# Swapping side chains on a minibinder for an HPt domain-containing protein

The target is an HPt domain-containing protein from unclassified Bacteroidota, possibly just one domain of it.

Target sequence: MINLNYLKVNTDNDVTMITALLEMYKSQIQVQKLGLQKAFDEKNWGELGEVAHKAKNSFQIVGMQDEANNLQQLEILCQKEQDIHLYKDFLDRFIVACDNSVKEIEDGIDLS

Starting binder: NEVEDAVKRVLKIFFKLFKKKKKRLEKQPDPDDDEGDEIDEIIRILEAAIERPPDIPVIESFLRVLKDNGDNILQFLVDVLDDLIEKREE

A model of the two together, with the target as the first chain:
């Protein structure tokens, strides 16, 4: 669930800037969705953790803190190569969160 | 070129964010803090980079400085620039 309070505070309610940041978010999150899936399929746990780190940053700017925390945990597990059997669950949750966030933006977010 | 235009758009957002940060700082100045001077230097670098986009190594050095600041929007924009720079170096 997107929460624009962070963007509004840090841009002084600059609607033009918030709109530009949301368009960049949509572009970045689609690349990250594909990148996390690819790293998982290739069993490249180092790359998986790097993409998780960037996706955490992306979720933080749109106020999806629970999803950002989820990816932070995945990043930490990847650094230690621990609990690899859980990585698929992290990936599946991430894909759903990406798709829901993009749909929420495209369905119209009130920026006023 | 498309990549250069994208870099310029990101640099303009950085510029606007630092201009807003300076304006907020001017409302509550702290004479014991050099933060305003650091922001002025960053704004100057951004303005020059927008007018005449620098070579990739200069941008990377600048990004290294920005990564230390910890602002979530800045970190996101650094990620965008890193990806654009990687694409250009191909």
């Amino acid at each position: 669930m997107i929460n624009l309070n962070y963007l509004k505070v840090n841009t002084d309610n600059d609607v033009t800037m918030i709109t530009a940041l949301l368009e960049m978010y949509k572009s970045q999150i689609q690349v990250q969705k594909l990148g996390l899936q690819k790293a998982f399929d290739e069993k490249n746990w180092g790359e998986l953790g790097e993409v998780a780190h960037k996706a955490k940053n992306s979720f933080q700017i749109v106020g999806m803190q629970d999803e950002a925390n989820n990816l932070q945990q995945l990043e930490i597990l990847c650094q230690k190569e621990q609990d690899i059997h859980l990585y698929k669950d992290f990936l599946d949750r991430f894909i759903v969160a990406c798709d829901n966030s993009v749909k929420e933006i495209e369905d119209g977010i009130d920026l006023s | 070129n498309e990549v250069e235009d994208a870099v310029k758009r990101v640099l303009k957002i950085f510029f606007k964010l630092f201009k807003k940060k300076k304006k907020r700082l001017e409302k509550q100045p702290d004479p014991d803090d050099d933060e305003g001077d650091e922001i002025d230097e960053i704004i100057r670098i951004l303005e020059a980079a927008i007018e005449r986009p620098p070579d990739i190594p200069v941008i990377e050095s600048f990004l290294r400085v920005l990564k230390d600041n910890g602002d979530n929007i800045l970190q996101f924009l650094v990620d965008v620039l890193d990806d654009l720079i990687e694409k250009r170096e191909e």

Every structure and outcome here is computed, and none comes from a binding experiment.

## G70F+N72P

The binder's loop residue Gly70 has no lasting target contact, while Asn72 in helix 4 touches target Tyr6 and Gln60, with a backbone hydrogen bond to Tyr6. What does G70F+N72P do?

Result: A predicted gain, and this mutant becomes the reference, the design that subsequent swaps build on and are compared with. Pro72 keeps both neighbours without the hydrogen bond. Proline may steady the start of the helix, though either swap could be responsible.

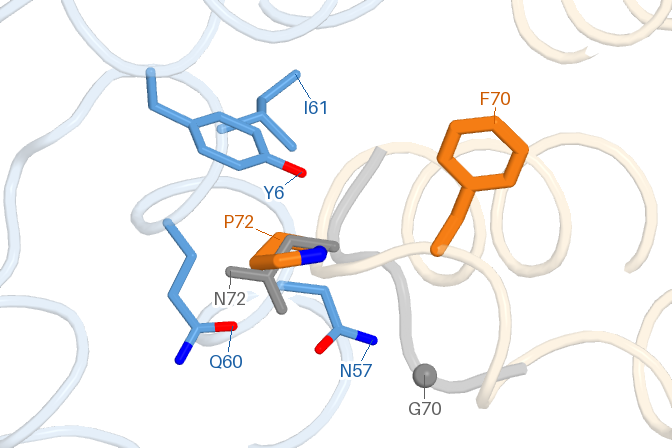
N72P and G70F, old side chains gray and new orange, with target Tyr6 and Gln60 in blue. Here and below, any dashes link polar atoms that lie close in one sampled model; the text follows the consensus of the predictions, so the two can differ.

## I73M+L77Q

In binder helix 4, Ile73 meets target Tyr6 and Leu7, and Leu77 rests on target Leu21. How does I73M+L77Q fare?

Result: The modelled interface deteriorates. Met73 trades target Leu7 for Leu21, which Gln77 only grazes. A polar amide probably suits this greasy patch poorly.

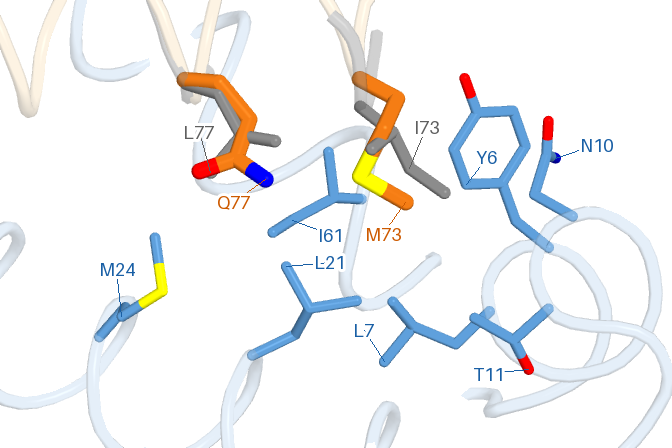
I73M and L77Q with target Tyr6, Leu7 and Leu21.

## V10L+L77Y

Val10 in binder helix 1 brushes target Met24, and Leu77 contacts target Leu21. What follows from enlarging both?

Result: A large predicted loss. No reliable bound arrangement emerges, so crowding is only a guess.

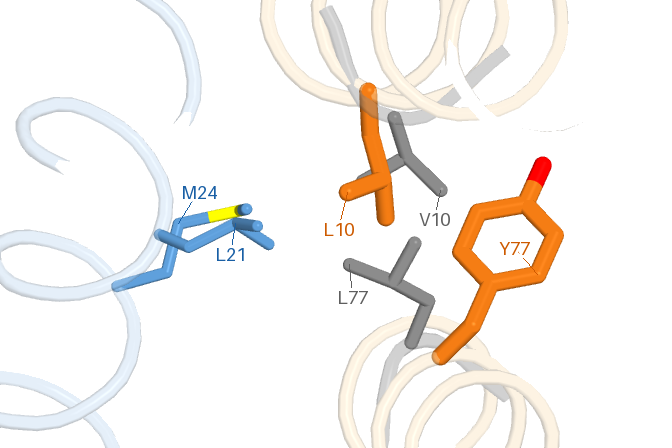
L77Y and V10L with target Leu21 and Met24.

## R24E+I73T

Arg24 in binder helix 1 skims target Val9 and Asn10, while Ile73 lies against target Tyr6 and Leu7. What happens with R24E+I73T?

Result: This mutant is a poorer predicted binder. Glu24 has no stable partner, and Thr73 loses the backbone hydrogen bond to target Tyr6. Threonine may be too small and polar here.

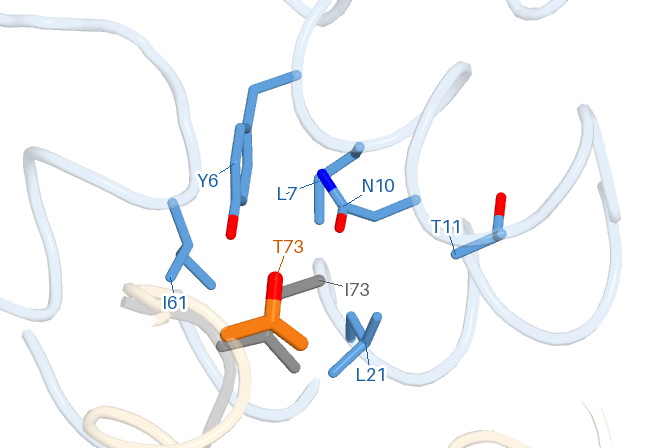
I73T with target Tyr6, Leu7 and Ile61.

## K16N+F76Q

Binder Lys16, in helix 1, touches target Met17. Phe76, in helix 4, sits among target Met24, Tyr25, Gln28, Ser58 and Ile61. How do two amides compare?

Result: The pair is predicted to diminish binding. Gln76 retains only target Ile61, and Asn16 hardly reaches target Met17. Losing the ring likely leaves a pocket underfilled.

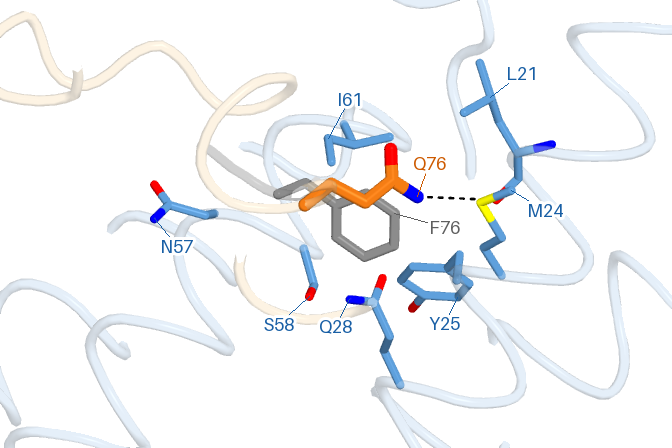
F76Q with target Met24, Tyr25 and Ile61.

## F76H+L77V

Binder Phe76 occupies that pocket, and adjacent Leu77 leans on target Leu21. What if they become histidine and valine?

Result: The mutant is far inferior by the score and cannot be placed confidently on the target. Reduced hydrophobic bulk is a plausible cause, with no contacts to confirm it.

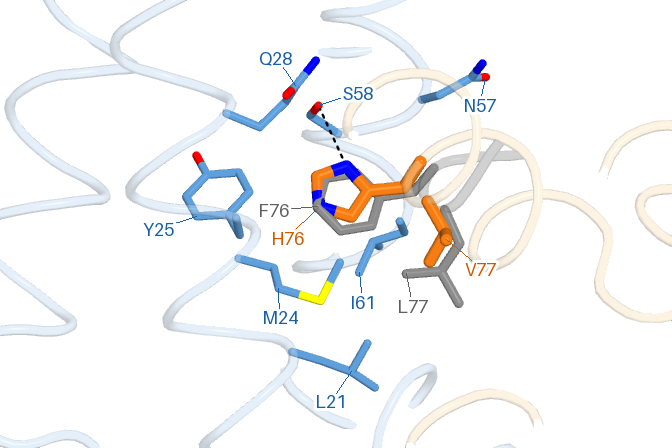
F76H and L77V with target Leu21, Tyr25 and Ile61.

## R24Y+F76I

Binder Arg24 lightly touches target Val9 and Asn10, and Phe76 spans the pocket from target Met24 to Ser58. Where does R24Y+F76I lead?

Result: To a predicted loss. Tyr24 finds no steady contact, while Ile76 keeps most of the pocket but misses target Ser58. Shape may matter as well as hydrophobicity.

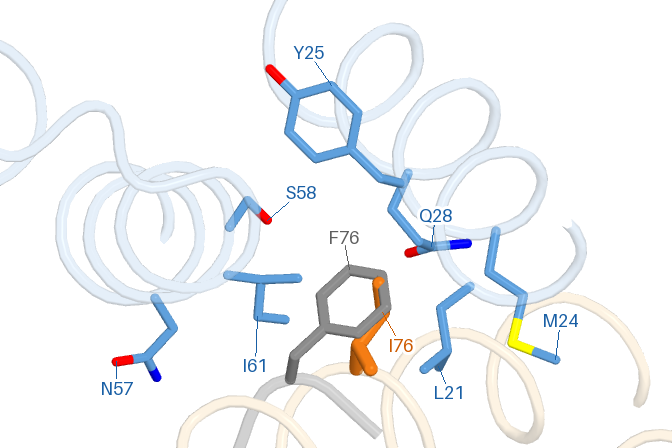
F76I with target Met24, Tyr25 and Ser58.

## Q75E+L77R

On binder helix 4, Gln75 contacts target Asn57 and Leu77 contacts target Leu21. What comes of charging both?

Result: The modelled interface deteriorates sharply, leaving no trustworthy placement. Burying arginine against leucine is probably costly, although Glu75 may contribute.

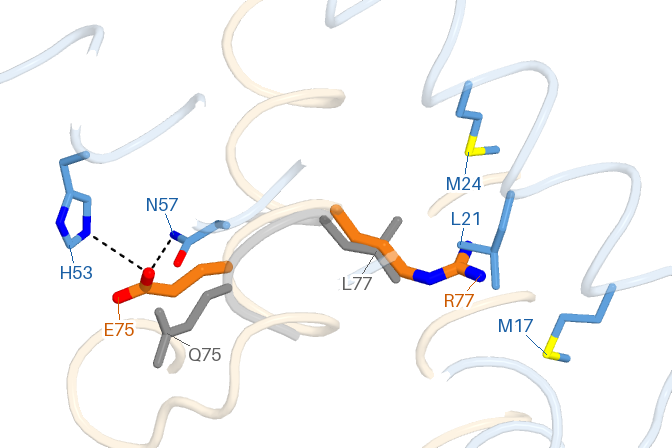
L77R and Q75E with target Leu21 and Asn57.

## D71V+I73L

Binder loop residue Asp71 grazes target Tyr6 and Asn10, and Ile73 presses against target Tyr6 and Leu7. How does D71V+I73L compare?

Result: It is inferior by the score. Val71 still grazes target Tyr6, and Leu73 keeps its partners while adding target Leu21 and Ile61. The contacts do not explain the loss.

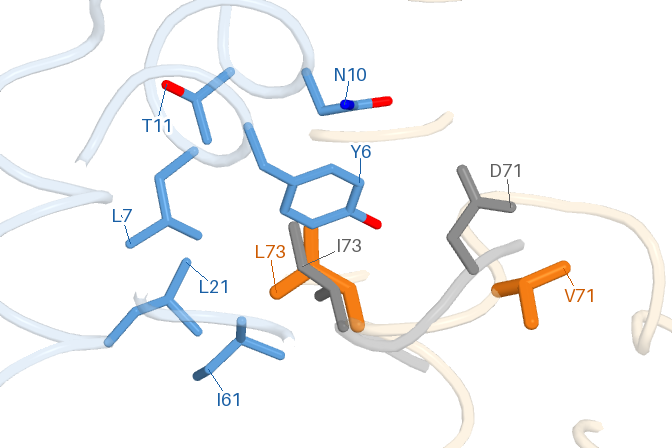
I73L and D71V with target Tyr6, Leu21 and Ile61.

## F76Y+V80I

Binder Phe76 fills its pocket, and Val80, a helical turn along, touches target Gln28. What does adding a hydroxyl to the first and a carbon to the second do?

Result: It is predicted to diminish binding greatly. Tyr76 hydrogen-bonds to target Gln28 but leaves target Met24 and Tyr25, while Ile80 picks up that methionine. Either addition might displace the ring.

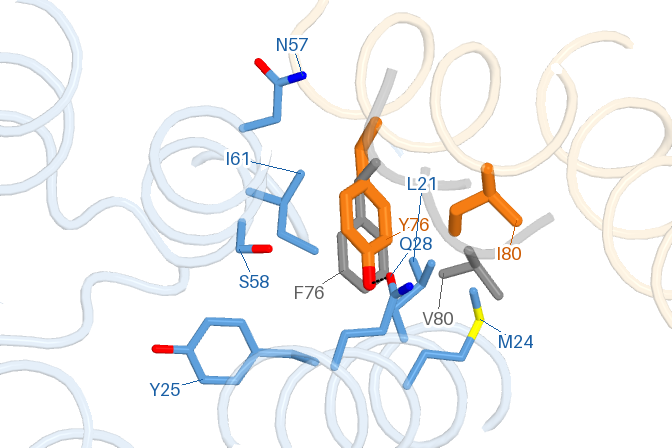
F76Y and V80I with target Met24, Tyr25 and Gln28.

## K8R+D83T

Lys8 in binder helix 1 has no steady target partner. Asp83 in helix 4 hydrogen-bonds to target Gln28 and forms a salt bridge with target Lys54. What does K8R+D83T bring?

Result: The modelled interface improves, and both swaps join the reference. Thr83 keeps the hydrogen bond and exchanges the bridge for packing against target Val31. Arg8 stays unengaged, so threonine's methyl group is a plausible but unisolated cause.

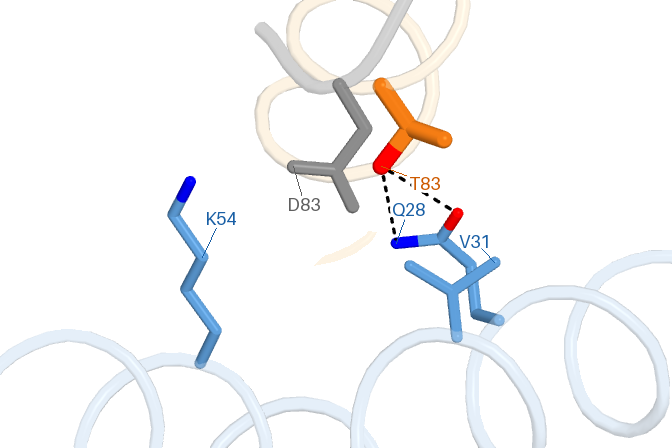
D83T with target Gln28, Val31 and Lys54.

## R24E+P72F

In this reference, binder Arg24 forms a salt bridge with target Asp12, and Pro72 touches target Tyr6 and Gln60. How does R24E+P72F fare?

Result: It is a much poorer predicted binder. Phe72 adds target Asn57 and Ile61, but the bridge disappears and binder Lys20 releases target Thr11. Charge repulsion may push helix 1 away.

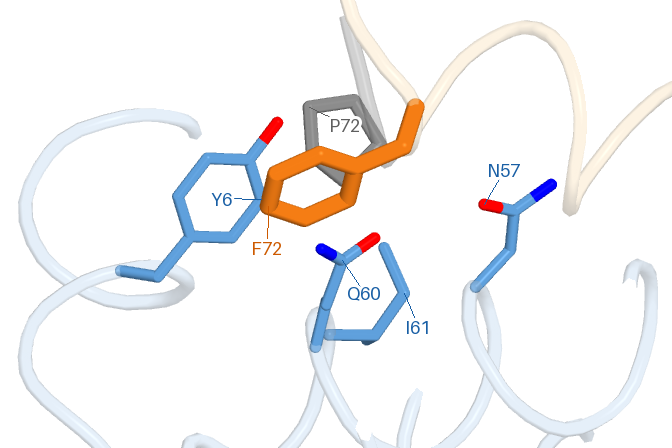
P72F with target Tyr6, Asn57, Gln60 and Ile61.

## K20L+F76A

Lys20 in binder helix 1 hydrogen-bonds to the backbone of target Thr11, and Phe76's pocket now includes target Leu21. What happens with leucine and alanine, respectively?

Result: A large predicted loss. Leu20 touches target Thr11 and Asp12 without that bond, and Ala76 scarcely reaches target Ile61. Both the emptied pocket and the missing bond probably matter.

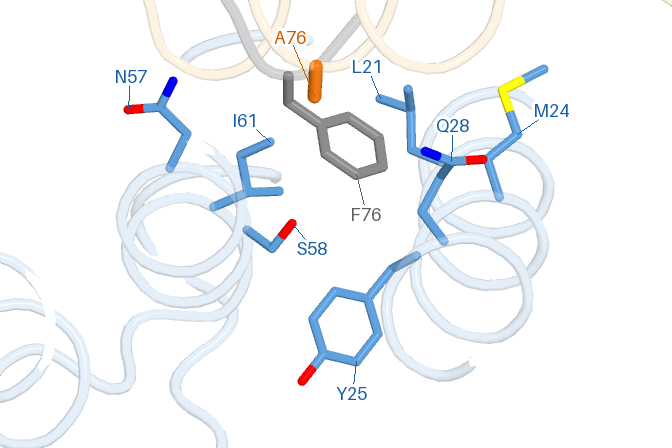
F76A with target Leu21, Tyr25 and Ile61.

## N69G+D71V

In the binder loop, Asn69 has no regular target contact, while Asp71 now hydrogen-bonds to target Tyr6. What is the effect of N69G+D71V?

Result: The swaps are predicted to diminish binding. Valine's side chain cannot make that bond, and glycine may loosen the loop.

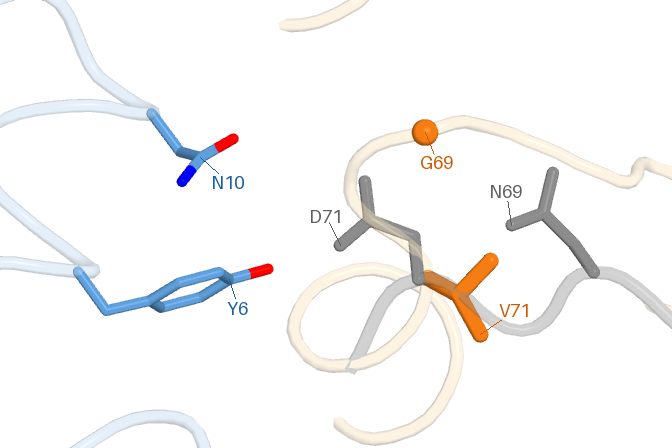
D71V and N69G with target Tyr6 and Asn10.

## K20R+D82S

Binder Lys20 bonds to the backbone of target Thr11, and Asp82 in helix 4 brushes target Lys54. How does K20R+D82S compare?

Result: It is about level by the score, so the reference stays. Arg20 preserves the bond, suggesting either positive donor serves, while Ser82 has no lasting contact.

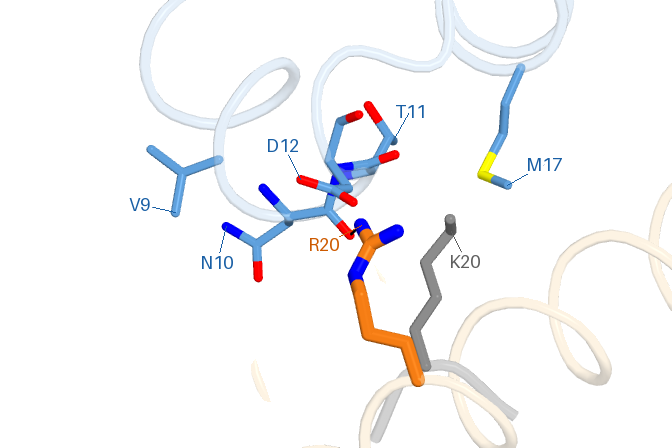
K20R with target Thr11 and Asp12.

## D71L+V80Q

Binder Asp71 bonds to target Tyr6, and Val80 rests against target Gln28. What if the first becomes leucine and the second glutamine?

Result: The modelled interface deteriorates markedly. Leu71 forfeits the bond, and Gln80 extends to target Met24, which binder Val10 no longer covers. The missing bond and an amide beside methionine could both hurt.

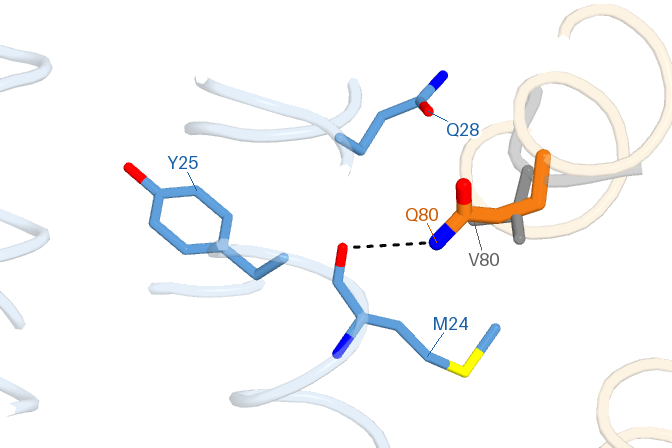
V80Q with target Met24 and Gln28.

## Q75S+T83Y

Binder Gln75 now just skims target Asn57, while Thr83 bonds to target Gln28 and touches target Val31. What does Q75S+T83Y do?

Result: Predicted binding hardly changes, and neither swap is kept. Tyr83 lies against both of threonine's partners, perhaps offsetting the lost hydrogen bond.

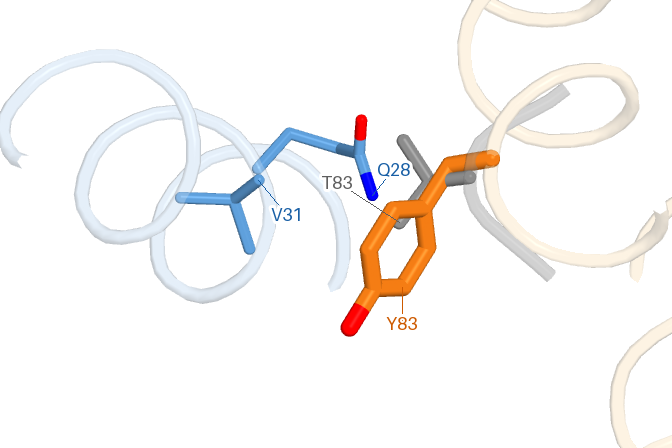
T83Y with target Gln28 and Val31.

## L17F+E90Q

Leu17 in binder helix 1 meets target Met17, and the binder's terminal Glu90 has no steady partner. What comes of L17F+E90Q?

Result: Neither a predicted gain nor a loss, and the reference stands. Phe17 still meets the methionine, so this site seems to tolerate a larger hydrophobic group.

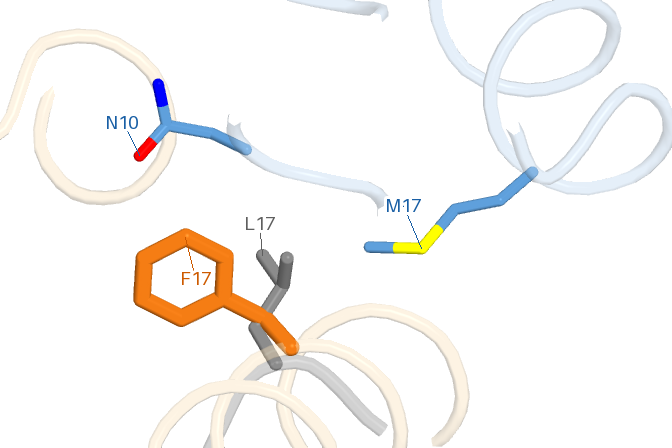
L17F with target Asn10 and Met17.

## I13W+D79H

Ile13 in binder helix 1 touches target Met17, Leu21 and Met24. Asp79 in helix 4 contacts target Gln28, Lys54 and Asn57. How does I13W+D79H fare?

Result: The mutant is a far poorer predicted binder. Trp13 reaches only target Met17 and Ala20, His79 loses the backbone hydrogen bond with target Gln28, and helix 1 releases target Thr11 and Asp12. Tryptophan's bulk may shift that helix.

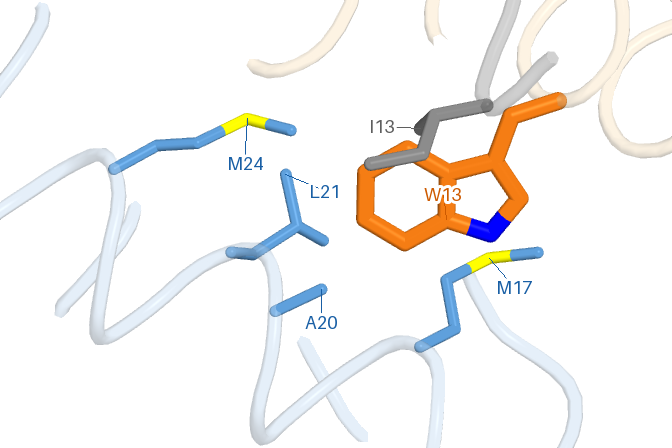
I13W with target Met17, Ala20, Leu21 and Met24.

## G70F+N72P+K8R+D83T

The best design carries these swaps and is a far better predicted binder than the start, with a confidently modelled interface.

Final binder: NEVEDAVRRVLKIFFKLFKKKKKRLEKQPDPDDDEGDEIDEIIRILEAAIERPPDIPVIESFLRVLKDNFDPILQFLVDVLDTLIEKREE

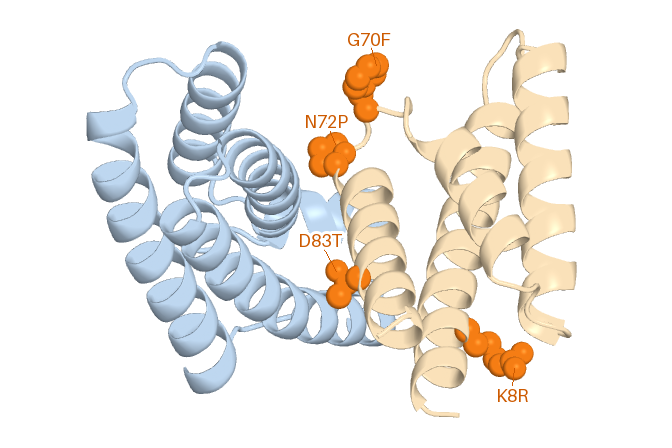
The final complex, with the target pale blue, the binder pale orange and side chains changed from the start as orange spheres.

## What this target wants

The predictions favor a hydrophobic centre on binder helix 4: Phe76 in the pocket around target Met24, Tyr25 and Ile61, flanked by Ile73, Leu77 and Val80. From helix 1, Ile13 and a leucine or phenylalanine at 17 cover target Met17.

Around that centre, they favor binder Asp71 bonding to target Tyr6, lysine or arginine at 20 for the backbone of target Thr11, and Arg24 opposite target Asp12. Proline fits binder position 72, and threonine or tyrosine fits 83.

They disfavor replacing binder Phe76 or Leu77, even conservatively, enlarging Ile13 or Val80, and placing a hydrophobic residue at 71 or an acid at 24. Because every mutant pairs two swaps, these preferences for individual positions remain inferences.